# Notebook: a nanobody against Glutaredoxin 1

The target was Glutaredoxin 1 from Pseudomonadota, a member of a family of small thiol-disulfide redox proteins. The binder was a nanobody of 122 residues. Every structure and every binding effect below is a computed estimate, and only experiments could confirm any of it.

Target sequence: MKFRLYTKNNCPYCQAAISLLAENQKEFECYALDKQPKLLTEIKETYKWGTVPIVVEITEGQEKFIGGFTDLKEYLNKGKQLLQG

Starting binder sequence: QVQLVESGGGLVQPGGSLRLSCAASGFLSDNTRMGWYRQAPGKQRELVARFDEDGRPIYADSVKGRFTISGDNAKNTVYLQMNSLKPEDTAVYYCNANEEEPGPIEIIRNYWGQGTQVTVSS

Predicted structure:
């Protein structure tokens, strides 16, 4: 299980999402698309999500769209509650 | 697709030594930073040793002077020499790699190994 992020530089929520994944000991790949604006537009259309970061979870080749930073934070907190509860 | 494989764990008496190895089963860029973390039962994973941005070692206070991180960035291998082991060092030890790949798309990848058990007990 790992995460894929689509980001831009100078994006505070993108930096926060990367830090949150690292603090939670998650494997991830982060693609900064500042030099690829057409590709970023296509990715936003694919996930129907207009902002960065775009966060996806990958489990055995299957994708689950998570959302942005706030959605990632909530998603990881739900996982912690299930393990602790 | 890169996998990190740790080895060298085992059972050792207090005061003993172990040497851990971590090798990547694939290609990592020269701009990869590797390190060691550990997790004891019921505790959060914590940093043990890593290299900083300048290639200098950083250690947790609890292991300074007893543990030594070493390796060669070009060989995608990192080692942890653990001396003067204590029962409190008992944990699963994990290798971590953070790879940064420059280019038209800047890529950051973070990898974890499966872990190797270290048990310090008389």
């Amino acid at each position: 299980m790992k995460f894929r992020l689509y980001t831009k530089n100078n994006c505070p929520y993108c930096q926060a999402a990367i830090s949150l994944l690292a603090e939670n000991q998650k494997e991830f790949e982060c693609y900064a698309l500042d030099k690829q604006p057409k590709l970023l537009t296509e990715i936003k259309e694919t996930y129907k999500w207009g902002t960065v970061p775009i966060v996806v979870e990958i489990t055995e080749g299957q994708e689950k769209f998570i959302g942005g930073f706030t959605d990632l934070k909530e998603y990881l907190n739900k996982g912690k509650q299930l393990l602790q509860g | 697709q890169v996998q990190l494989v740790e080895s060298g764990g085992g059972l050792v008496q207090p005061g003993g030594s172990l040497r851990l190895s971590c090798a990547a089963s694939g290609f990592l860029s020269d701009n990869t930073r590797m390190g060691w973390y550990r997790q004891a039962p019921g505790k959060q994973r914590e940093l043990v040793a890593r290299f900083d941005e300048d290639g200098r070692p950083i250690y947790a206070d609890s292991v300074k002077g007893r543990f030594t991180i070493s390796g060669d960035n070009a060989k995608n291998t990192v080692y942890l020499q653990m001396n003067s082991l204590k029962p409190e060092d008992t944990a699963v030890y994990y290798c971590n790699a953070n790879e940064e790949e420059p280019g038209p798309i800047e890529i950051i990848r973070n990898y974890w190994g499966q872990g190797t058990q270290v048990t310090v007990s008389s």

Numbering ran sequentially along each chain, so binder positions are not in an antibody scheme.

In the starting model, the binder's CDR3 did most of the work. Its residues E106, I108 and N110 made backbone-to-backbone hydrogen bonds with A32, C30 and F28 of the target, much as neighbouring strands pair. Between and around them, side chains reached the target: I105 lay against Y31, L33 and Q36, I107 against Y31, and R109 formed a salt bridge with E29. The E106 side chain hydrogen-bonded to N9, and the N110 side chain to the backbone of K26. At the edge, binder framework residues R45 and W112 covered Q25, with W112 also touching E27.

Each mutant carried two substitutions, made on the running best. A pair was kept only if the prediction improved.

## 1. D30→S with N110→V

The predicted affinity of the D30→S, N110→V variant for the target increased. Both substitutions were carried into the running best.

D30, in CDR1, had no steady contact with the target, and neither did S30. N110, in CDR3, had used its side chain to hydrogen-bond to the backbone of the target's K26. V110 gave up that bond but kept the backbone pairing with F28 and still lay against the F28 side chain. A likely reason is that a small hydrophobic side chain suits aromatic F28 better than a polar amide, though the pair was not separated.

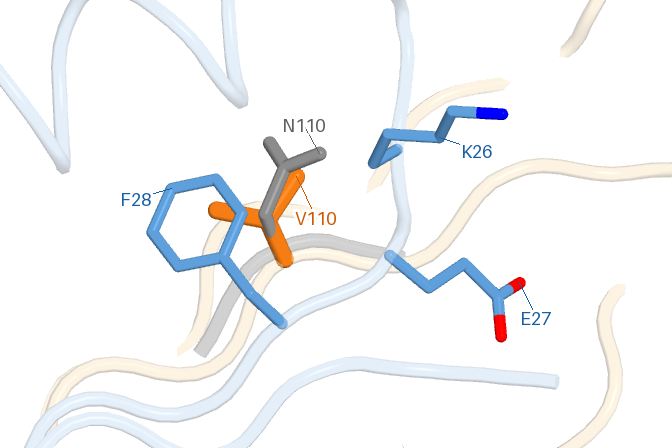
Close-up of N110→V near K26, E27 and F28 of the target, with the old side chain gray, the new one orange and the target's residues blue. Dashes in these pictures mark polar contacts in a single prediction; only those that persist from model to model count as bonds in the text.

## 2. E106→V with V110→F

Per the run, E106→V with V110→F appears to compromise binding severely, as predicted. The running best stayed as it was.

E106 had paired with A32 through its backbone, and V110 had paired with F28 while resting against it. The model offered no reliable placement for the mutant, so its new contacts could not be read. One inference is that phenylalanine was too bulky for the space valine had filled beside F28. The loss of a charge at position 106 may have mattered as well.

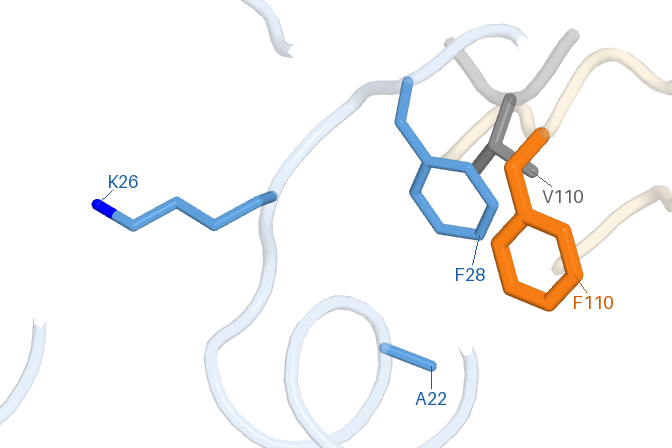
Close-up of V110→F with target residues A22, K26 and F28.

## 3. P104→Y with I105→R

Predicted engagement of the target by the P104→Y, I105→R variant waned drastically. Neither substitution was kept.

P104 had only grazed K35 and Q36 of the target. I105 was the more engaged of the two, lying against Y31, L33 and Q36. No trustworthy pose came back for the mutant. Arginine probably suited this spot poorly, since its charge gains little from hydrophobic L33, but tyrosine at 104 could have contributed.

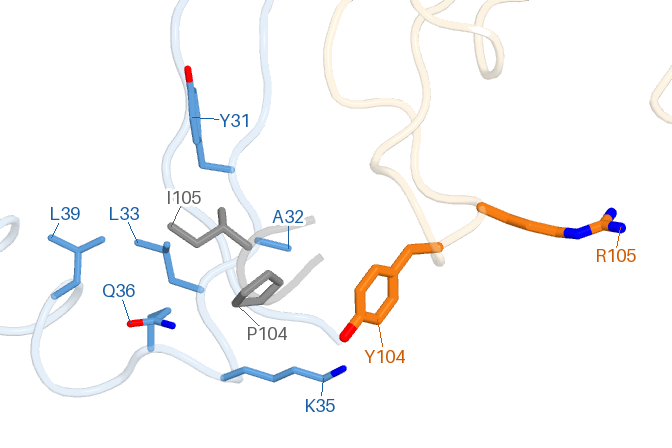
Close-up of I105→R and P104→Y, laid onto the earlier design's pose, with target residues Y31, A32, L33, K35, Q36 and L39.

## 4. R109→W with V110→Y

If R109→W and V110→Y are made together, the binder is predicted to bind the target far worse. The running best was unchanged.

R109 had held a salt bridge with the target's E29, and its neighbour V110 had sat against F28. The mutant's interface could not be modelled with confidence. Tryptophan carries no charge, so it could not replace the salt bridge with E29, which is a plausible part of the loss. Tyrosine's extra bulk at 110 is another candidate.

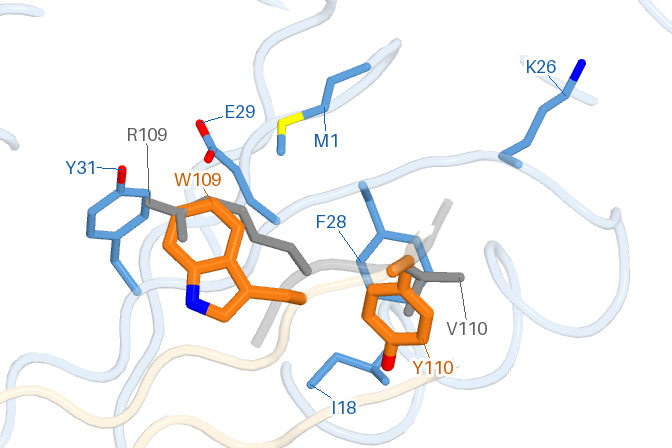
Close-up of V110→Y and R109→W with target residues M1, I18, K26, F28, E29 and Y31.

## 5. D54→R with E100→Y

Engineered into the running best, D54→R with E100→Y was predicted to tighten binding to the target. Both substitutions were carried forward.

D54 sits in CDR2 and E100 early in CDR3. Neither had a steady contact with the target before, and neither R54 nor Y100 gained one. The contacts therefore do not explain the gain. The swap did remove two negative charges and add a positive one, but whether that was the cause stayed open.

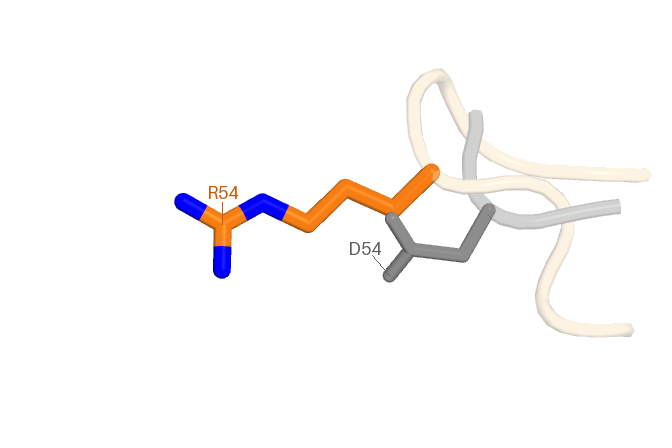
Close-up of D54→R, where no target residue is close enough to be drawn.

## 6. E106→S with V110→I

Summary line: E106→S with V110→I and binding to the target. Predicted direction: downward, by a wide margin. The pair was dropped.

Here the modelled contacts survived. S106 still paired with A32 through its backbone, and I110 still paired with F28 and lay against it. Nothing in those contacts accounts for so large a drop. Serine is shorter than glutamate and uncharged, which may have cost something at 106, while isoleucine is only slightly larger than valine.

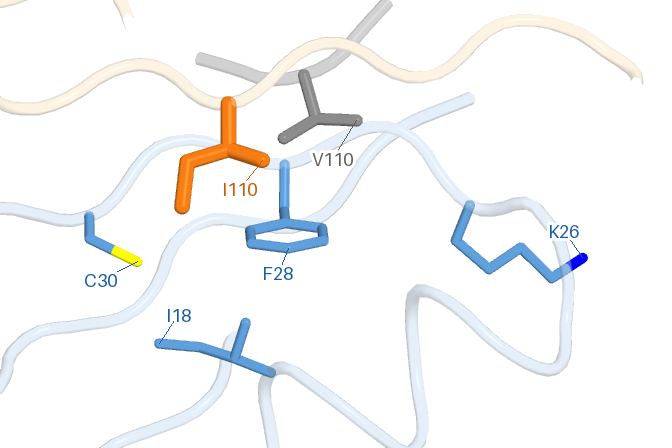
Close-up of V110→I with target residues I18, K26, F28 and C30.

## 7. G103→Y with I108→M

The predicted affinity of the G103→Y, I108→M variant for the target increased. Both substitutions joined the running best.

G103 had merely skimmed K35 of the target, and Y103 settled on no steady contact. Position 108 changed more. I108 had contributed its backbone pairing with C30; M108 kept that and also lay against I18, F28 and C30. Elsewhere, P104 gained a hydrogen bond from its backbone to Q36, and E106 now touched A32, while I105 lost Y31 and L33. Methionine's long, flexible, hydrophobic side chain probably suited this patch, although Y103 came along with it.

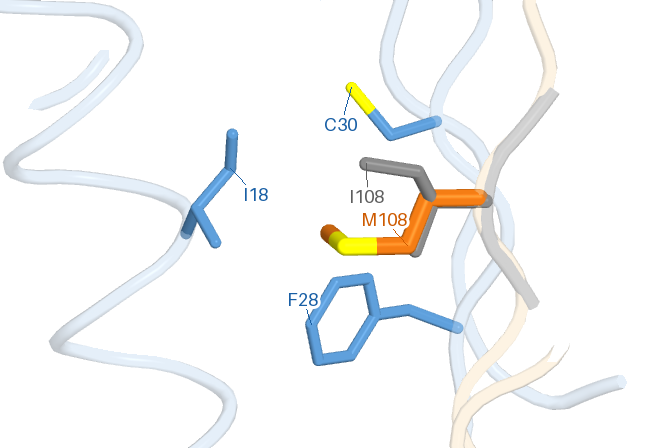
Close-up of I108→M with target residues I18, F28 and C30.

## 8. I107→L with V110→I

Per the run, I107→L with V110→I appears to compromise binding, again as a prediction. The running best held.

L107 still rested on the target's Y31, as I107 had, and I110 kept both its pairing with F28 and its contact there. Around them, I105 regained Y31, but M108 lost its contact with C30. Leucine and isoleucine are equal in size and differ only in shape, so the loss may reflect a tight fit. The contacts alone do not settle it.

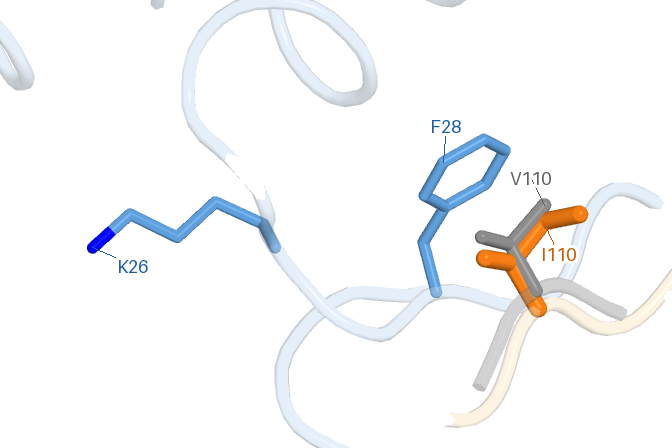
Close-up of V110→I with target residues K26 and F28.

## 9. P104→N with R109→W

Predicted engagement of the target by the P104→N, R109→W variant waned drastically. Neither change was retained.

P104 had been hydrogen-bonding to Q36 through its backbone, and R109 had held its salt bridge with E29. The model could not place the mutant dependably. As in the earlier mutant with W109, an uncharged side chain could not satisfy E29, and that probably hurt. The share owed to N104 remained unknown.

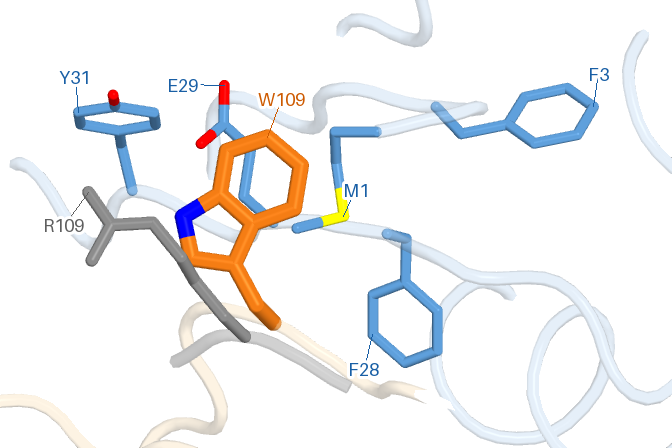
Close-up of R109→W, laid onto the earlier design's pose, with target residues M1, F3, F28, E29 and Y31.

## 10. R54→D with V110→S

If R54→D and V110→S are made together, the binder is predicted to bind the target worse. The running best kept R54 and V110.

The first substitution restored the starting residue at position 54, which touched nothing on the target in either form. S110 preserved the backbone pairing with F28 and still lay against it. The listed contacts were thus the same. Serine is more polar than valine and offers less hydrophobic surface to F28, a reasonable but unproven explanation.

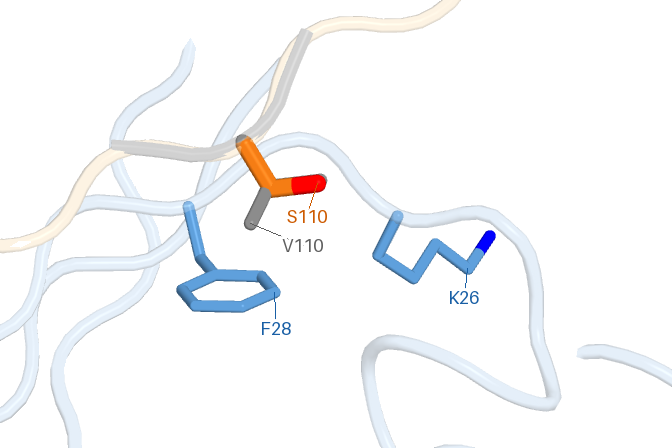
Close-up of V110→S with target residues K26 and F28.

## 11. I107→W with R109→M

Engineered into the running best, I107→W with R109→M was predicted to loosen binding to the target greatly. The pair was set aside.

I107 had lain against Y31, and R109 had bridged to E29. No dependable interface was returned for the mutant. Methionine has no charge to offer E29, and tryptophan is much larger than isoleucine, so either change could have been costly.

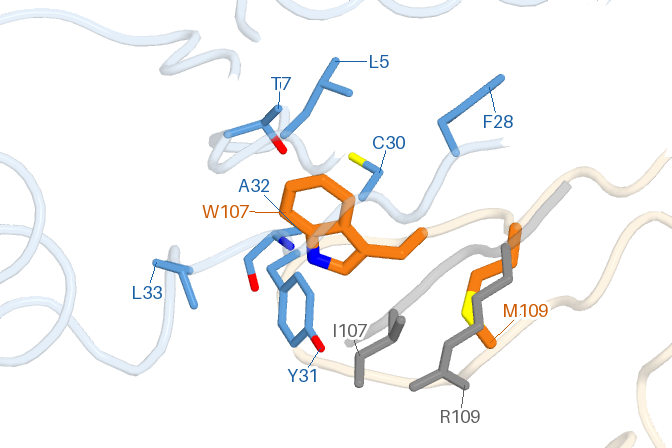
Close-up of R109→M and I107→W, laid onto the earlier design's pose, with target residues L5, T7, F28, C30, Y31, A32 and L33.

## 12. I105→S with I107→V

Summary line: I105→S with I107→V and binding to the target. Predicted direction: steeply downward. The running best remained in place.

I105 was by now in contact with Q36 only, and I107 with Y31. The mutant had no pose worth reading. Both substitutions trimmed hydrophobic surface, heavily at 105 and slightly at 107, which may be why the modelled interface failed.

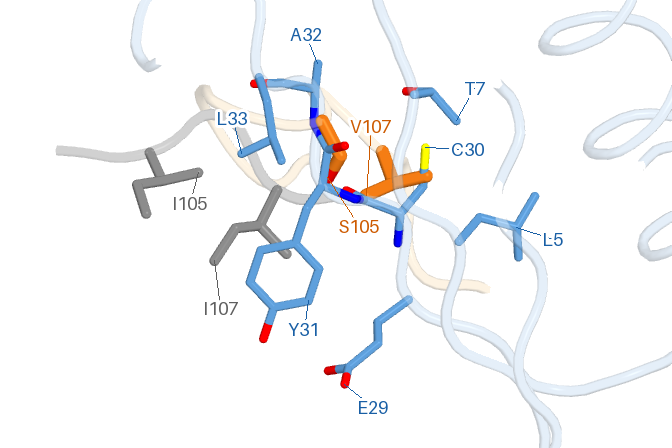
Close-up of I105→S and I107→V, laid onto the earlier design's pose, with target residues L5, T7, E29, C30, Y31, A32 and L33.

## 13. I107→D with V110→E

The predicted affinity of the I107→D, V110→E variant for the target decreased sharply. Nothing was carried forward.

Two hydrophobic side chains, one against Y31 and the other against F28, became negatively charged. The model lost any firm placement of the binder. Acidic groups gain little from sitting against aromatic rings, which probably explains at least some of the fall.

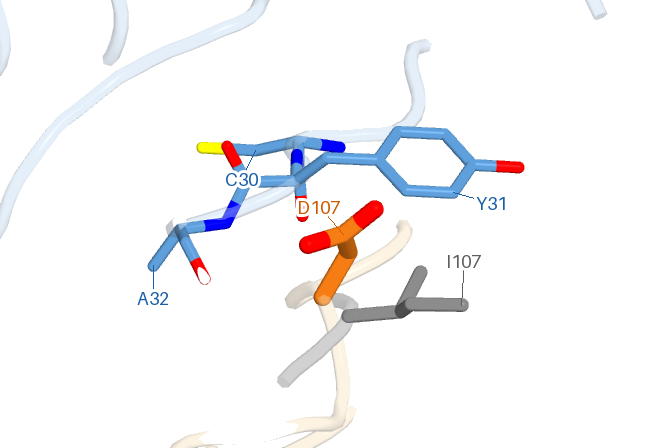
Close-up of I107→D, laid onto the earlier design's pose, with target residues C30, Y31 and A32.

## 14. P104→E with M108→P

Per the run, P104→E with M108→P appears to compromise binding severely, as predicted. Both were rejected.

P104 had bonded to Q36 through its backbone. M108 had paired with C30 and covered I18, F28 and C30. The mutant's contacts could not be determined. Proline is generally a poor choice where a residue pairs through its backbone, so P108 was a likely culprit, with E104 not excluded.

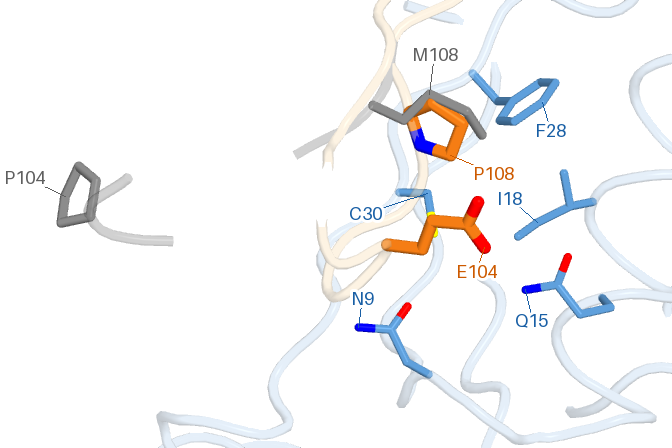
Close-up of M108→P and P104→E, laid onto the earlier design's pose, with target residues N9, Q15, I18, F28 and C30.

## 15. E106→R with V110→H

Predicted engagement of the target by the E106→R, V110→H variant waned drastically. E106 and V110 stayed.

In the running best, E106 hydrogen-bonded to N9, paired with A32 and rested against it. V110 kept its usual place by F28. The mutant yielded no credible pose. Arginine reversed the charge at 106 and added length, while histidine put a polar ring where valine had been; either might have been responsible.

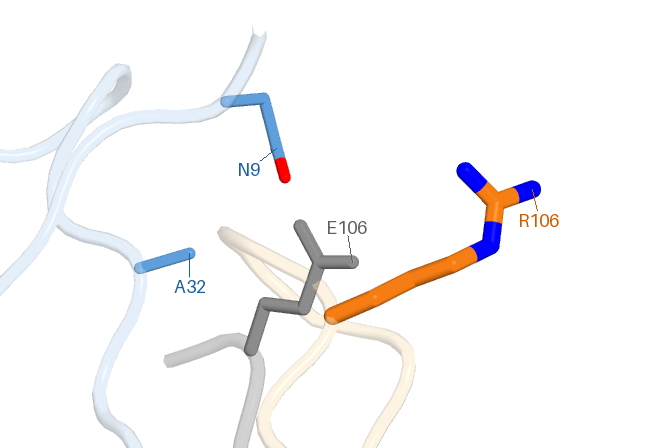
Close-up of E106→R, laid onto the earlier design's pose, with target residues N9 and A32.

## 16. P104→T with M108→F

If P104→T and M108→F are made together, the binder is predicted to bind the target far worse. The running best was left alone.

M108 had spread over I18, F28 and C30, and P104 had held Q36 through its backbone. The model found no convincing arrangement for the mutant. Phenylalanine is hydrophobic too, but more rigid than methionine, so it may not have adapted to the same patch. T104 could also have played a part.

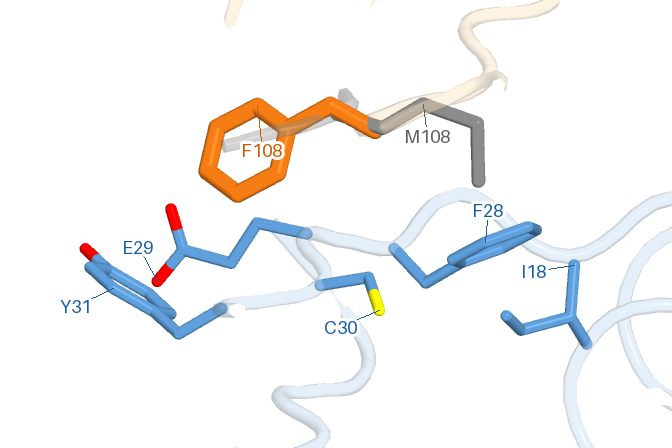
Close-up of M108→F, laid onto the earlier design's pose, with target residues I18, F28, E29, C30 and Y31.

## 17. I105→E with E106→I

Engineered into the running best, I105→E with E106→I was predicted to loosen binding to the target greatly. Neither substitution was adopted.

The pair in effect exchanged the residues at 105 and 106. I105 had touched Q36, while E106 had bonded to N9 and lain against A32. No solid pose emerged. Isoleucine cannot hydrogen-bond to N9 through its side chain, and glutamate put a charge where a hydrophobic group had been, so both positions plausibly suffered.

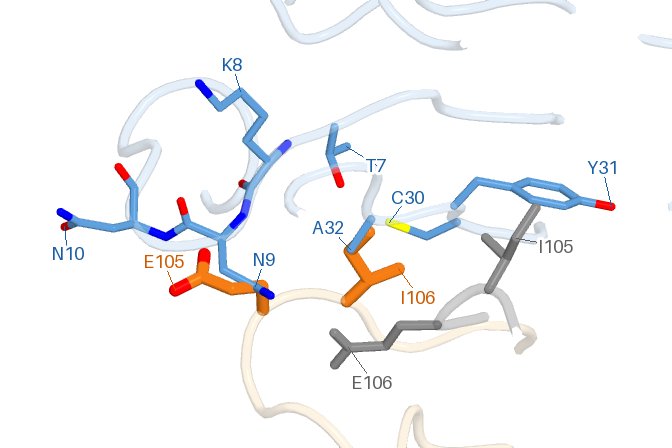
Close-up of E106→I and I105→E, laid onto the earlier design's pose, with target residues T7, K8, N9, N10, C30, Y31 and A32.

## The overall best

The overall best was the mutant from entry 7, carrying D30→S, D54→R, E100→Y, G103→Y, I108→M and N110→V. Its predicted binding was far better than that of the starting design.

Final binder sequence: QVQLVESGGGLVQPGGSLRLSCAASGFLSSNTRMGWYRQAPGKQRELVARFDERGRPIYADSVKGRFTISGDNAKNTVYLQMNSLKPEDTAVYYCNANEYEPYPIEIMRVYWGQGTQVTVSS

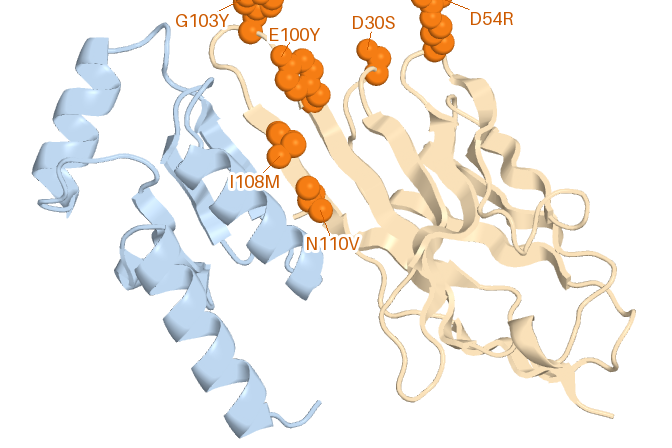
The whole final complex, with the target pale blue, the binder pale orange and the side chains that differ from the start shown as orange spheres.

## What this target wants from a binder

The predictions favor a CDR3 that pairs through its backbone with F28, C30 and A32 of the target, using binder positions 110, 108 and 106. Backbone pairing alone was not enough: several mutants kept it and were still predicted to bind worse.

At 110, a small hydrophobic side chain looks best. Valine was in every improved design, while larger, polar and charged replacements all appeared in losing pairs. At 108, flexible methionine is favored over I18, F28 and C30, with proline and phenylalanine best avoided. At 107, isoleucine against Y31 is the safe choice, since even leucine and valine came with losses.

At 109, the predictions favor a positive charge facing E29; tryptophan and methionine both accompanied large drops. At 106, glutamate, which can reach N9, is worth keeping over serine, arginine, valine or isoleucine. At 105, isoleucine is preferred to polar or charged residues, and at 104, proline was never bettered.

These lessons keep their doubt, because substitutions always came in pairs and no position was isolated. The gain that came with R54 and Y100 had no contact to explain it. R45 and W112, which cover Q25 at the edge, were never varied, so their importance is untested.